Side-chain replacements in a minibinder against elongation factor 1-beta

The target is elongation factor 1-beta from Candidatus Woesearchaeota.

Target sequence: MGVMIVTLRIMPEGVEINLEPIKKRAVEIVTEFGGRGCKAELNEVAFGLKAIMLMFSVDEKLGSTEKLEKKIAAIKGVSSAEVTDLRRAIG

Starting binder sequence: SLVFNNYEEFREDAIKRLEDMLERVKDEEDKEVLREVIEELKSEAYSDEEKRKAWASPKGDIIMLMMIKVEENPDYDEDDLKEPIEALKQQ

All structures and binding changes described here are computational predictions, and none has been observed in an experiment.

Replacing binder Ser1 with Thr makes predicted binding about the same. Ser1, at the tip of the N-terminal loop, only grazes target Thr31, whereas Thr rests against it and hydrogen bonds to the backbone of target Gly37. These additions seem to count for little, and the starting design remains the template, the best design so far on which each mutant is built.

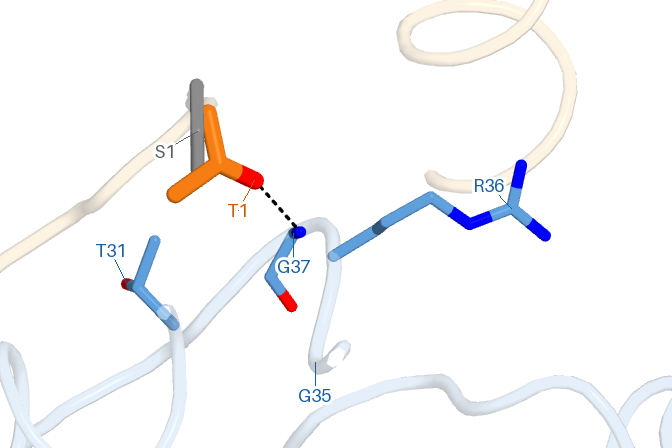
Binder Ser1 to Thr near target Thr31 and Gly37, with the old side chain in gray, the new one in orange and target residues in blue. Each close-up shows one of several predicted models, with close polar atoms joined by dashes; the text follows the consensus of the predictions, so the two can differ.

Relative to the template, the Phe4 to Leu mutant greatly reduces predicted binding. Phe4, in the same loop, forms backbone hydrogen bonds with target Cys38 and Ala40, and the mutant cannot be placed reliably on the target. Leu has the same backbone groups, so the aromatic ring may be what holds the loop in position to use them.

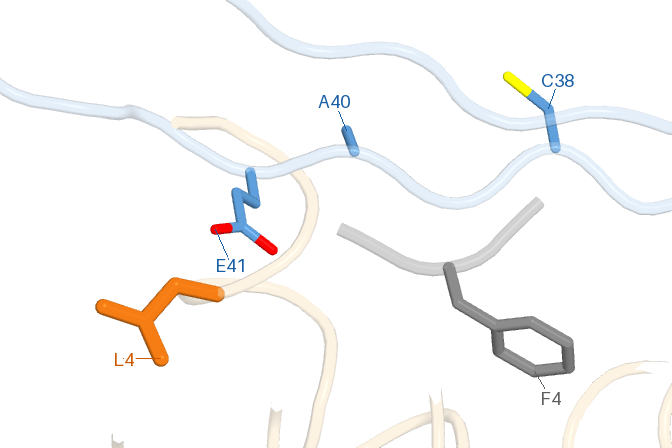
Binder Phe4 to Leu, overlaid on the template's pose, with target Cys38, Ala40 and Glu41.

If Phe10 is replaced with His, the template is predicted to be by far the better binder. Phe10 in helix 1 lies against target Lys39, while the mutant has no dependable bound structure. The smaller, more polar His ring is probably a poorer partner for the hydrocarbon stretch of a lysine.

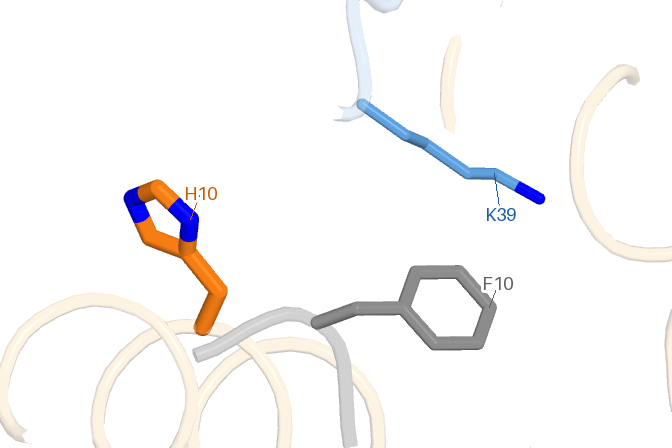
Binder Phe10 to His, overlaid on the template's pose, beside target Lys39.

What Val3 to Ala does to modelled binding is weaken it. This binder loop residue leans on Val27 in a target helix, and with Ala the bound arrangement becomes uncertain. A lone methyl group is presumably too short to keep that hydrophobic contact.

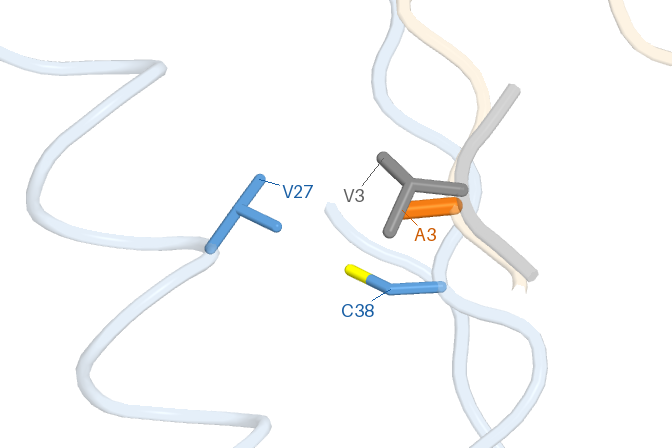
Binder Val3 to Ala with target Val27 and Cys38.

Ser1 to Thr together with Ile68 to Leu makes no appreciable difference to predicted binding. Thr1 again hydrogen bonds to the backbone of target Gly37. In helix 4, Leu68 covers target Arg36 and Gly37 as Ile did, suggesting that either aliphatic shape serves. The template is unchanged.

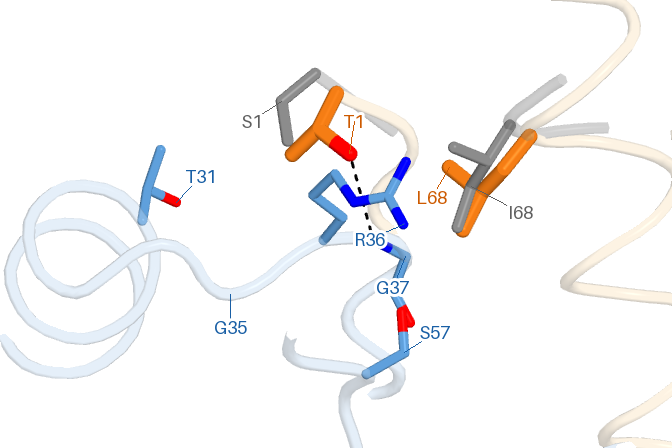
Binder Ser1 to Thr and Ile68 to Leu with target Thr31, Arg36, Gly37 and Ser57.

The mutant combining Phe4 to Met and Met64 to Arg sharply reduces computed binding relative to the template. Met64 in helix 4 lies over target Gly37 and Lys39, near the backbone that Phe4 pairs with, and no convincing complex emerges once both are replaced. Arg would bring positive charge close to Lys39, and Met4 lacks a ring, but their effects cannot be separated.

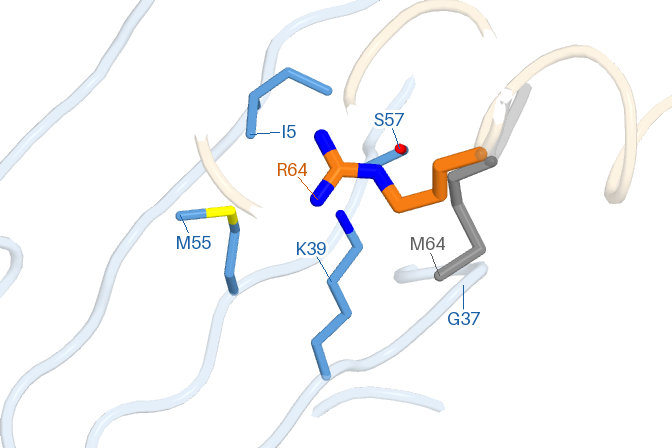
Binder Met64 to Arg, overlaid on the template's pose, with target Ile5, Gly37, Lys39 and Met55.

If Trp55 to Tyr and Ile68 to Leu go ahead together, the template is predicted to be outperformed. Trp55 in helix 3 contacts target Lys39 and hydrogen bonds to it through the binder backbone. Tyr keeps this, adds packing against target Glu41 and Met55, and hydrogen bonds to the backbone of target Ala40. Leu68 retains the contacts of Ile.

Elsewhere, binder Ser1 gains a hydrogen bond to the backbone of target Gly37, and binder Asp61 moves its salt bridge from target Arg87 to Lys39. Since Leu68 made little difference alongside Thr1, Tyr55 is the likelier source of the gain, its ring and hydroxyl suiting a site with both side chains and backbone on offer. This double mutant becomes the template.

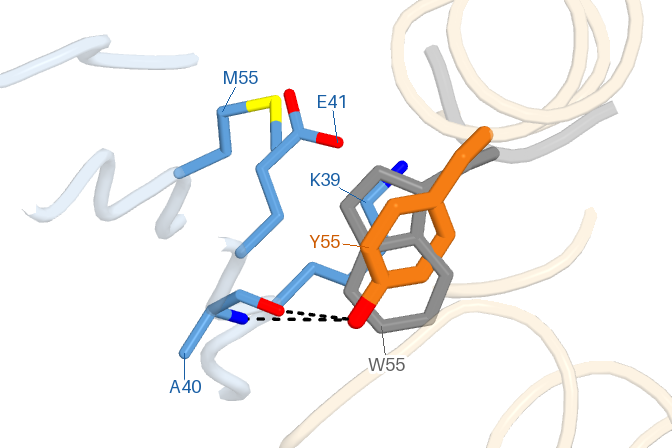
Binder Trp55 to Tyr with target Lys39, Ala40, Glu41 and Met55.

The predicted effect of Leu2 to Phe with Phe4 to Leu is to weaken binding severely. In the template these loop residues pair with the target backbone, Leu2 at Cys38 and Phe4 at Cys38 and Ala40. The mutant's position on the target is unresolved. Leu4 was already damaging alone, so little can be concluded about Phe2.

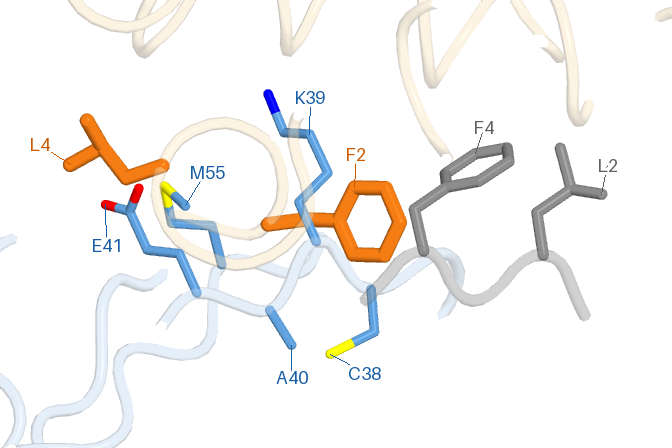
Binder Leu2 to Phe and Phe4 to Leu, overlaid on the template's pose, with target Cys38, Lys39 and Ala40.

Arg52 to Ser makes predicted binding much stronger. Arg52 in helix 3 forms a salt bridge with target Glu41 in the starting design, but in the template it merely rests against that residue. Ser hydrogen bonds to Glu41, while target Arg87 gains a hydrogen bond with the backbone of binder Ala56 and recovers its salt bridge with binder Asp61. A short polar side chain may let this part of the binder settle more favorably than a long one, even one of complementary charge. Ser52 joins the template.

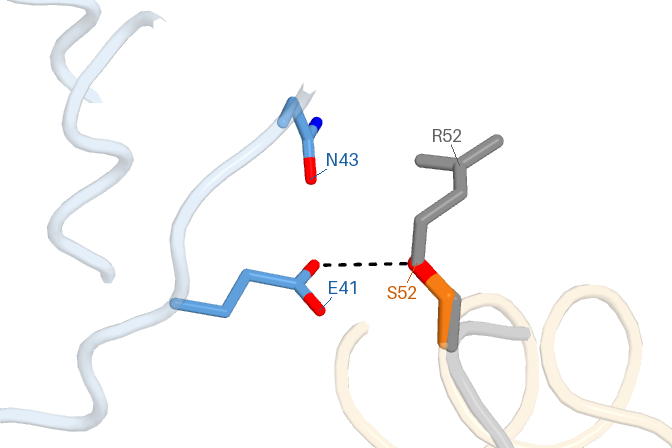
Binder Arg52 to Ser with target Glu41 and Asn43.

Relative to this template, the Ser1 to Thr mutant does essentially nothing to computed binding. Ser1 already hydrogen bonds to the backbone of target Gly37, and Thr does the same. A hydrogen bond between binder Asn5 and target Lys23 disappears at no evident cost. Ser1 stays.

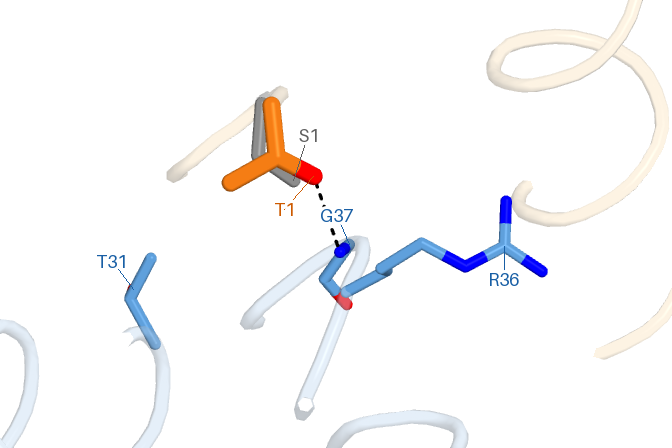
Binder Ser1 to Thr with target Thr31, Arg36 and Gly37.

If Ser52 is replaced with Glu, the template is expected to be much the better binder. Ser52 hydrogen bonds to target Glu41, whereas the mutant yields no trustworthy complex. Glu would put a longer, negatively charged side chain beside another carboxylate, so repulsion and crowding are both plausible causes.

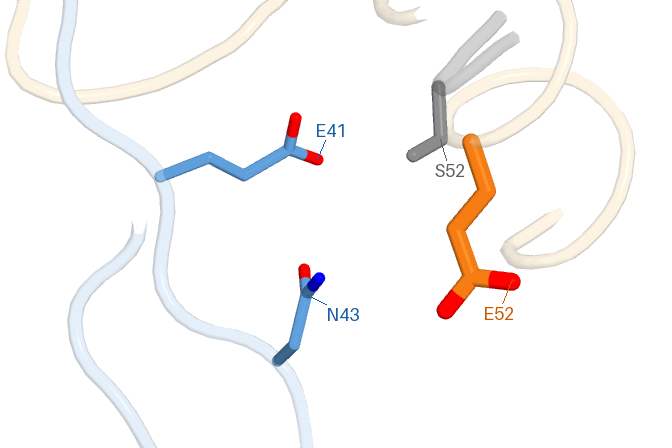
Binder Ser52 to Glu with target Glu41 and Asn43.

What Ser52 to Gln and Ala56 to Asp jointly do to predicted binding is weaken it greatly. In the template these helix 3 positions hydrogen bond to target Glu41 and Arg87 respectively, and the mutant's contacts cannot be assigned with confidence. Gln may be too long, or Asp may bring unwelcome charge near Glu41, and either could account for the loss.

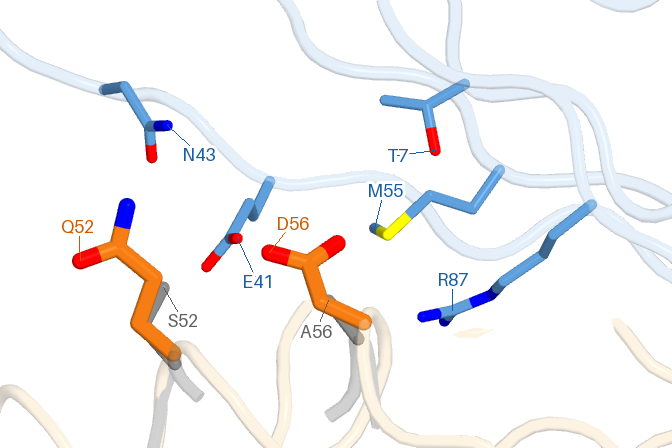
Binder Ser52 to Gln and Ala56 to Asp, overlaid on the template's pose, with target Glu41, Asn43, Met55 and Arg87.

Phe10 to Asp makes modelled binding far weaker. An acid might seem a natural partner for target Lys39, which the Phe ring lies against, but no reliable binding mode is found. Taken with the His mutant, this suggests that the position needs a large nonpolar surface, whether to cover the lysine or to support the binder's own fold.

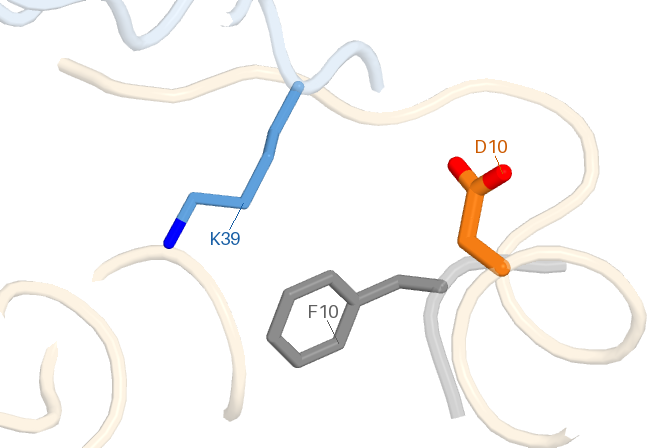
Binder Phe10 to Asp, overlaid on the template's pose, beside target Lys39.

Compared with the template, the Leu2 to Gln mutant reduces predicted binding by a wide margin. Leu2 pairs with target Cys38 through its backbone, which Gln could also do, yet the mutant has no well-defined placement. The contacts do not explain this, though a hydrophobic side chain may help anchor the loop.

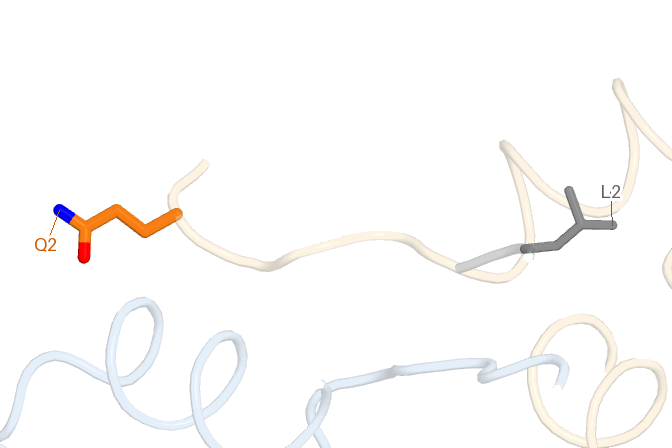
Binder Leu2 to Gln, overlaid on the template's pose, with no target residue near enough to be drawn.

If Phe4 to Val and Asp61 to Glu both go ahead, the template is predicted to bind far better than the mutant. Asp61 in helix 4 touches target Ile5 and forms salt bridges with target Lys39 and Arg87, while Phe4 pairs with the target backbone. How the mutant would sit is unclear. The extra length of Glu could disturb the salt bridges, but every earlier mutant lacking Phe4 also fares badly, so Val4 might be enough.

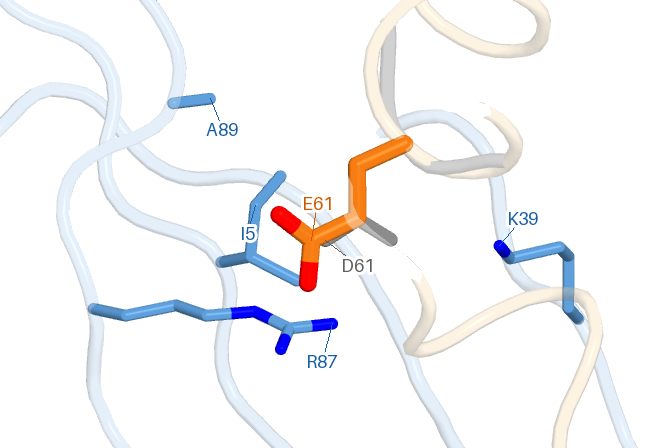
Binder Asp61 to Glu, overlaid on the template's pose, with target Ile5, Lys39 and Arg87.

The computed effect of Asp61 to Pro is to weaken binding drastically. No credible complex is obtained, and Pro has no charge with which to bridge target Lys39 and Arg87. It also restricts the backbone and lacks an amide hydrogen, so distortion of helix 4 may contribute.

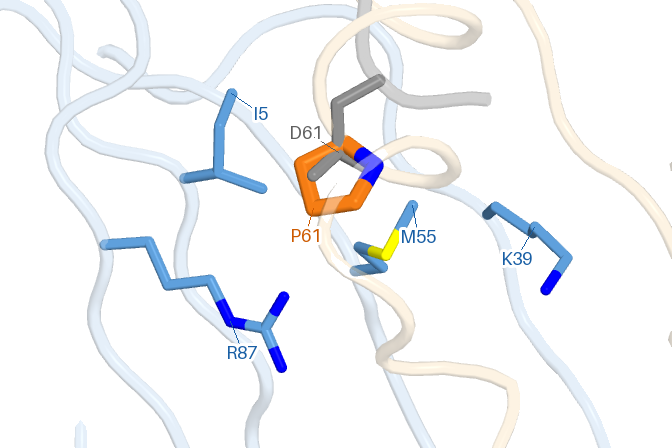
Binder Asp61 to Pro with target Ile5, Lys39, Met55 and Arg87.

Ala56 to Trp makes predicted binding weaker. Trp keeps the backbone hydrogen bond to target Arg87, spreads across target Lys39, Ala40, Glu41, Met53, Leu54 and Met55, and hydrogen bonds to Glu41. Binder Val3 also picks up target Cys38. However, binder Tyr55 loses touch with target Met55, and binder Leu65 comes away from target Val3 and Ile90. The bulky ring appears to win its own contacts at the expense of more useful packing, and Ala56 is retained.

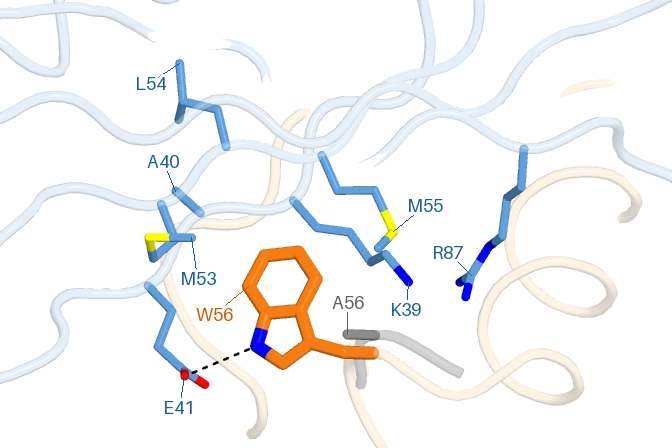
Binder Ala56 to Trp with target Lys39, Glu41, Met53, Met55 and Arg87.

Against the template, the Glu72 to Gln mutant greatly reduces expected binding. Glu72 in helix 4 forms a salt bridge with target Arg36, and with Gln the binder finds no clear seat on the target. The two side chains are nearly the same size, which points to the negative charge as the important feature.

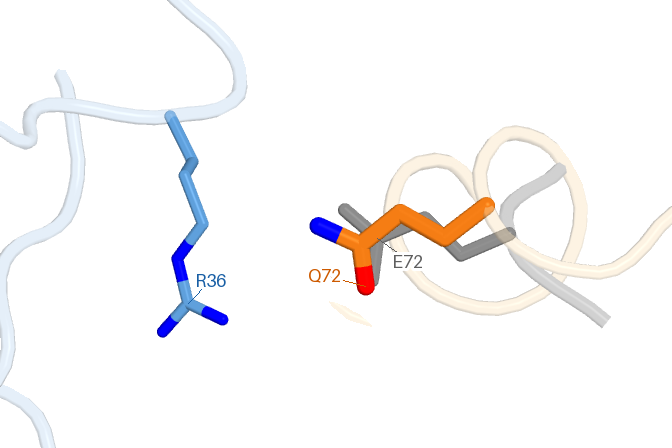
Binder Glu72 to Gln beside target Arg36.

If Gly60 is replaced with Ala, the mutant is predicted to outperform the template as a binder. Both residues only brush target Lys39, so the contacts offer no explanation. Ala favors helical structure more than Gly does and may steady helix 4 next to Asp61. The replacement is carried forward.

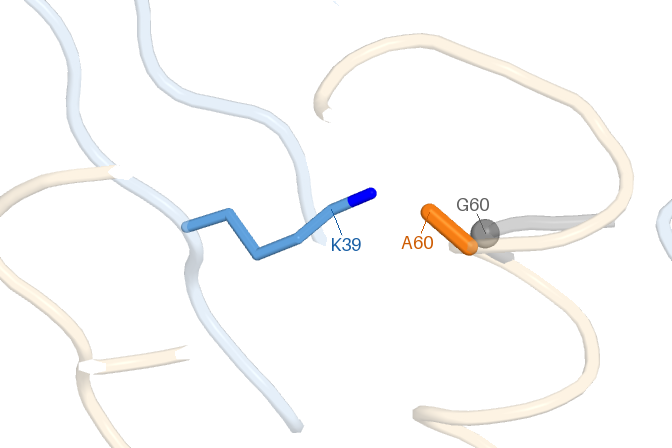
Binder Gly60 to Ala beside target Lys39.

The best design overall carries Arg52 to Ser, Trp55 to Tyr, Gly60 to Ala and Ile68 to Leu. It is predicted to bind far better than the starting design, and its interface is modelled with confidence.

Final binder sequence: SLVFNNYEEFREDAIKRLEDMLERVKDEEDKEVLREVIEELKSEAYSDEEKSKAYASPKADIIMLMMLKVEENPDYDEDDLKEPIEALKQQ

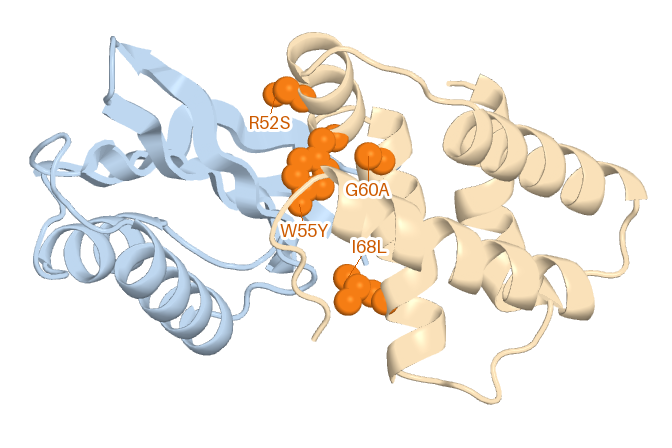
The whole final complex, with the target in pale blue, the binder in pale orange and the side chains that differ from the start as orange spheres.

The predictions favor a binder whose N-terminal loop pairs with the target backbone at Cys38 and Ala40. Binder Leu2 and Phe4 are worth keeping even though their hydrogen bonds use only the backbone, and binder Val3 supplies hydrophobic bulk for target Val27. Position 1 accepts Ser or Thr. Target Lys39 is best surrounded by the nonpolar surfaces of binder Phe10, Met64 and Tyr55, with the Tyr also reaching the backbone of target Ala40. Along helix 4, Leu65 covers target Val3 and Ile90, and either Leu or Ile at 68 covers target Arg36 and Gly37.

Among the polar positions, the predictions favor a small hydrogen-bonding residue at binder position 52 facing target Glu41, Asp61 between target Lys39 and Arg87, and Glu72 opposite target Arg36. Ala is preferred to Gly at binder position 60. The binder replacements to avoid are those that remove the ring at 4, shrink 3, make 2 or 10 polar, put an acid at 52, crowd 56 with a large side chain, introduce Pro at 61 or neutralize 72.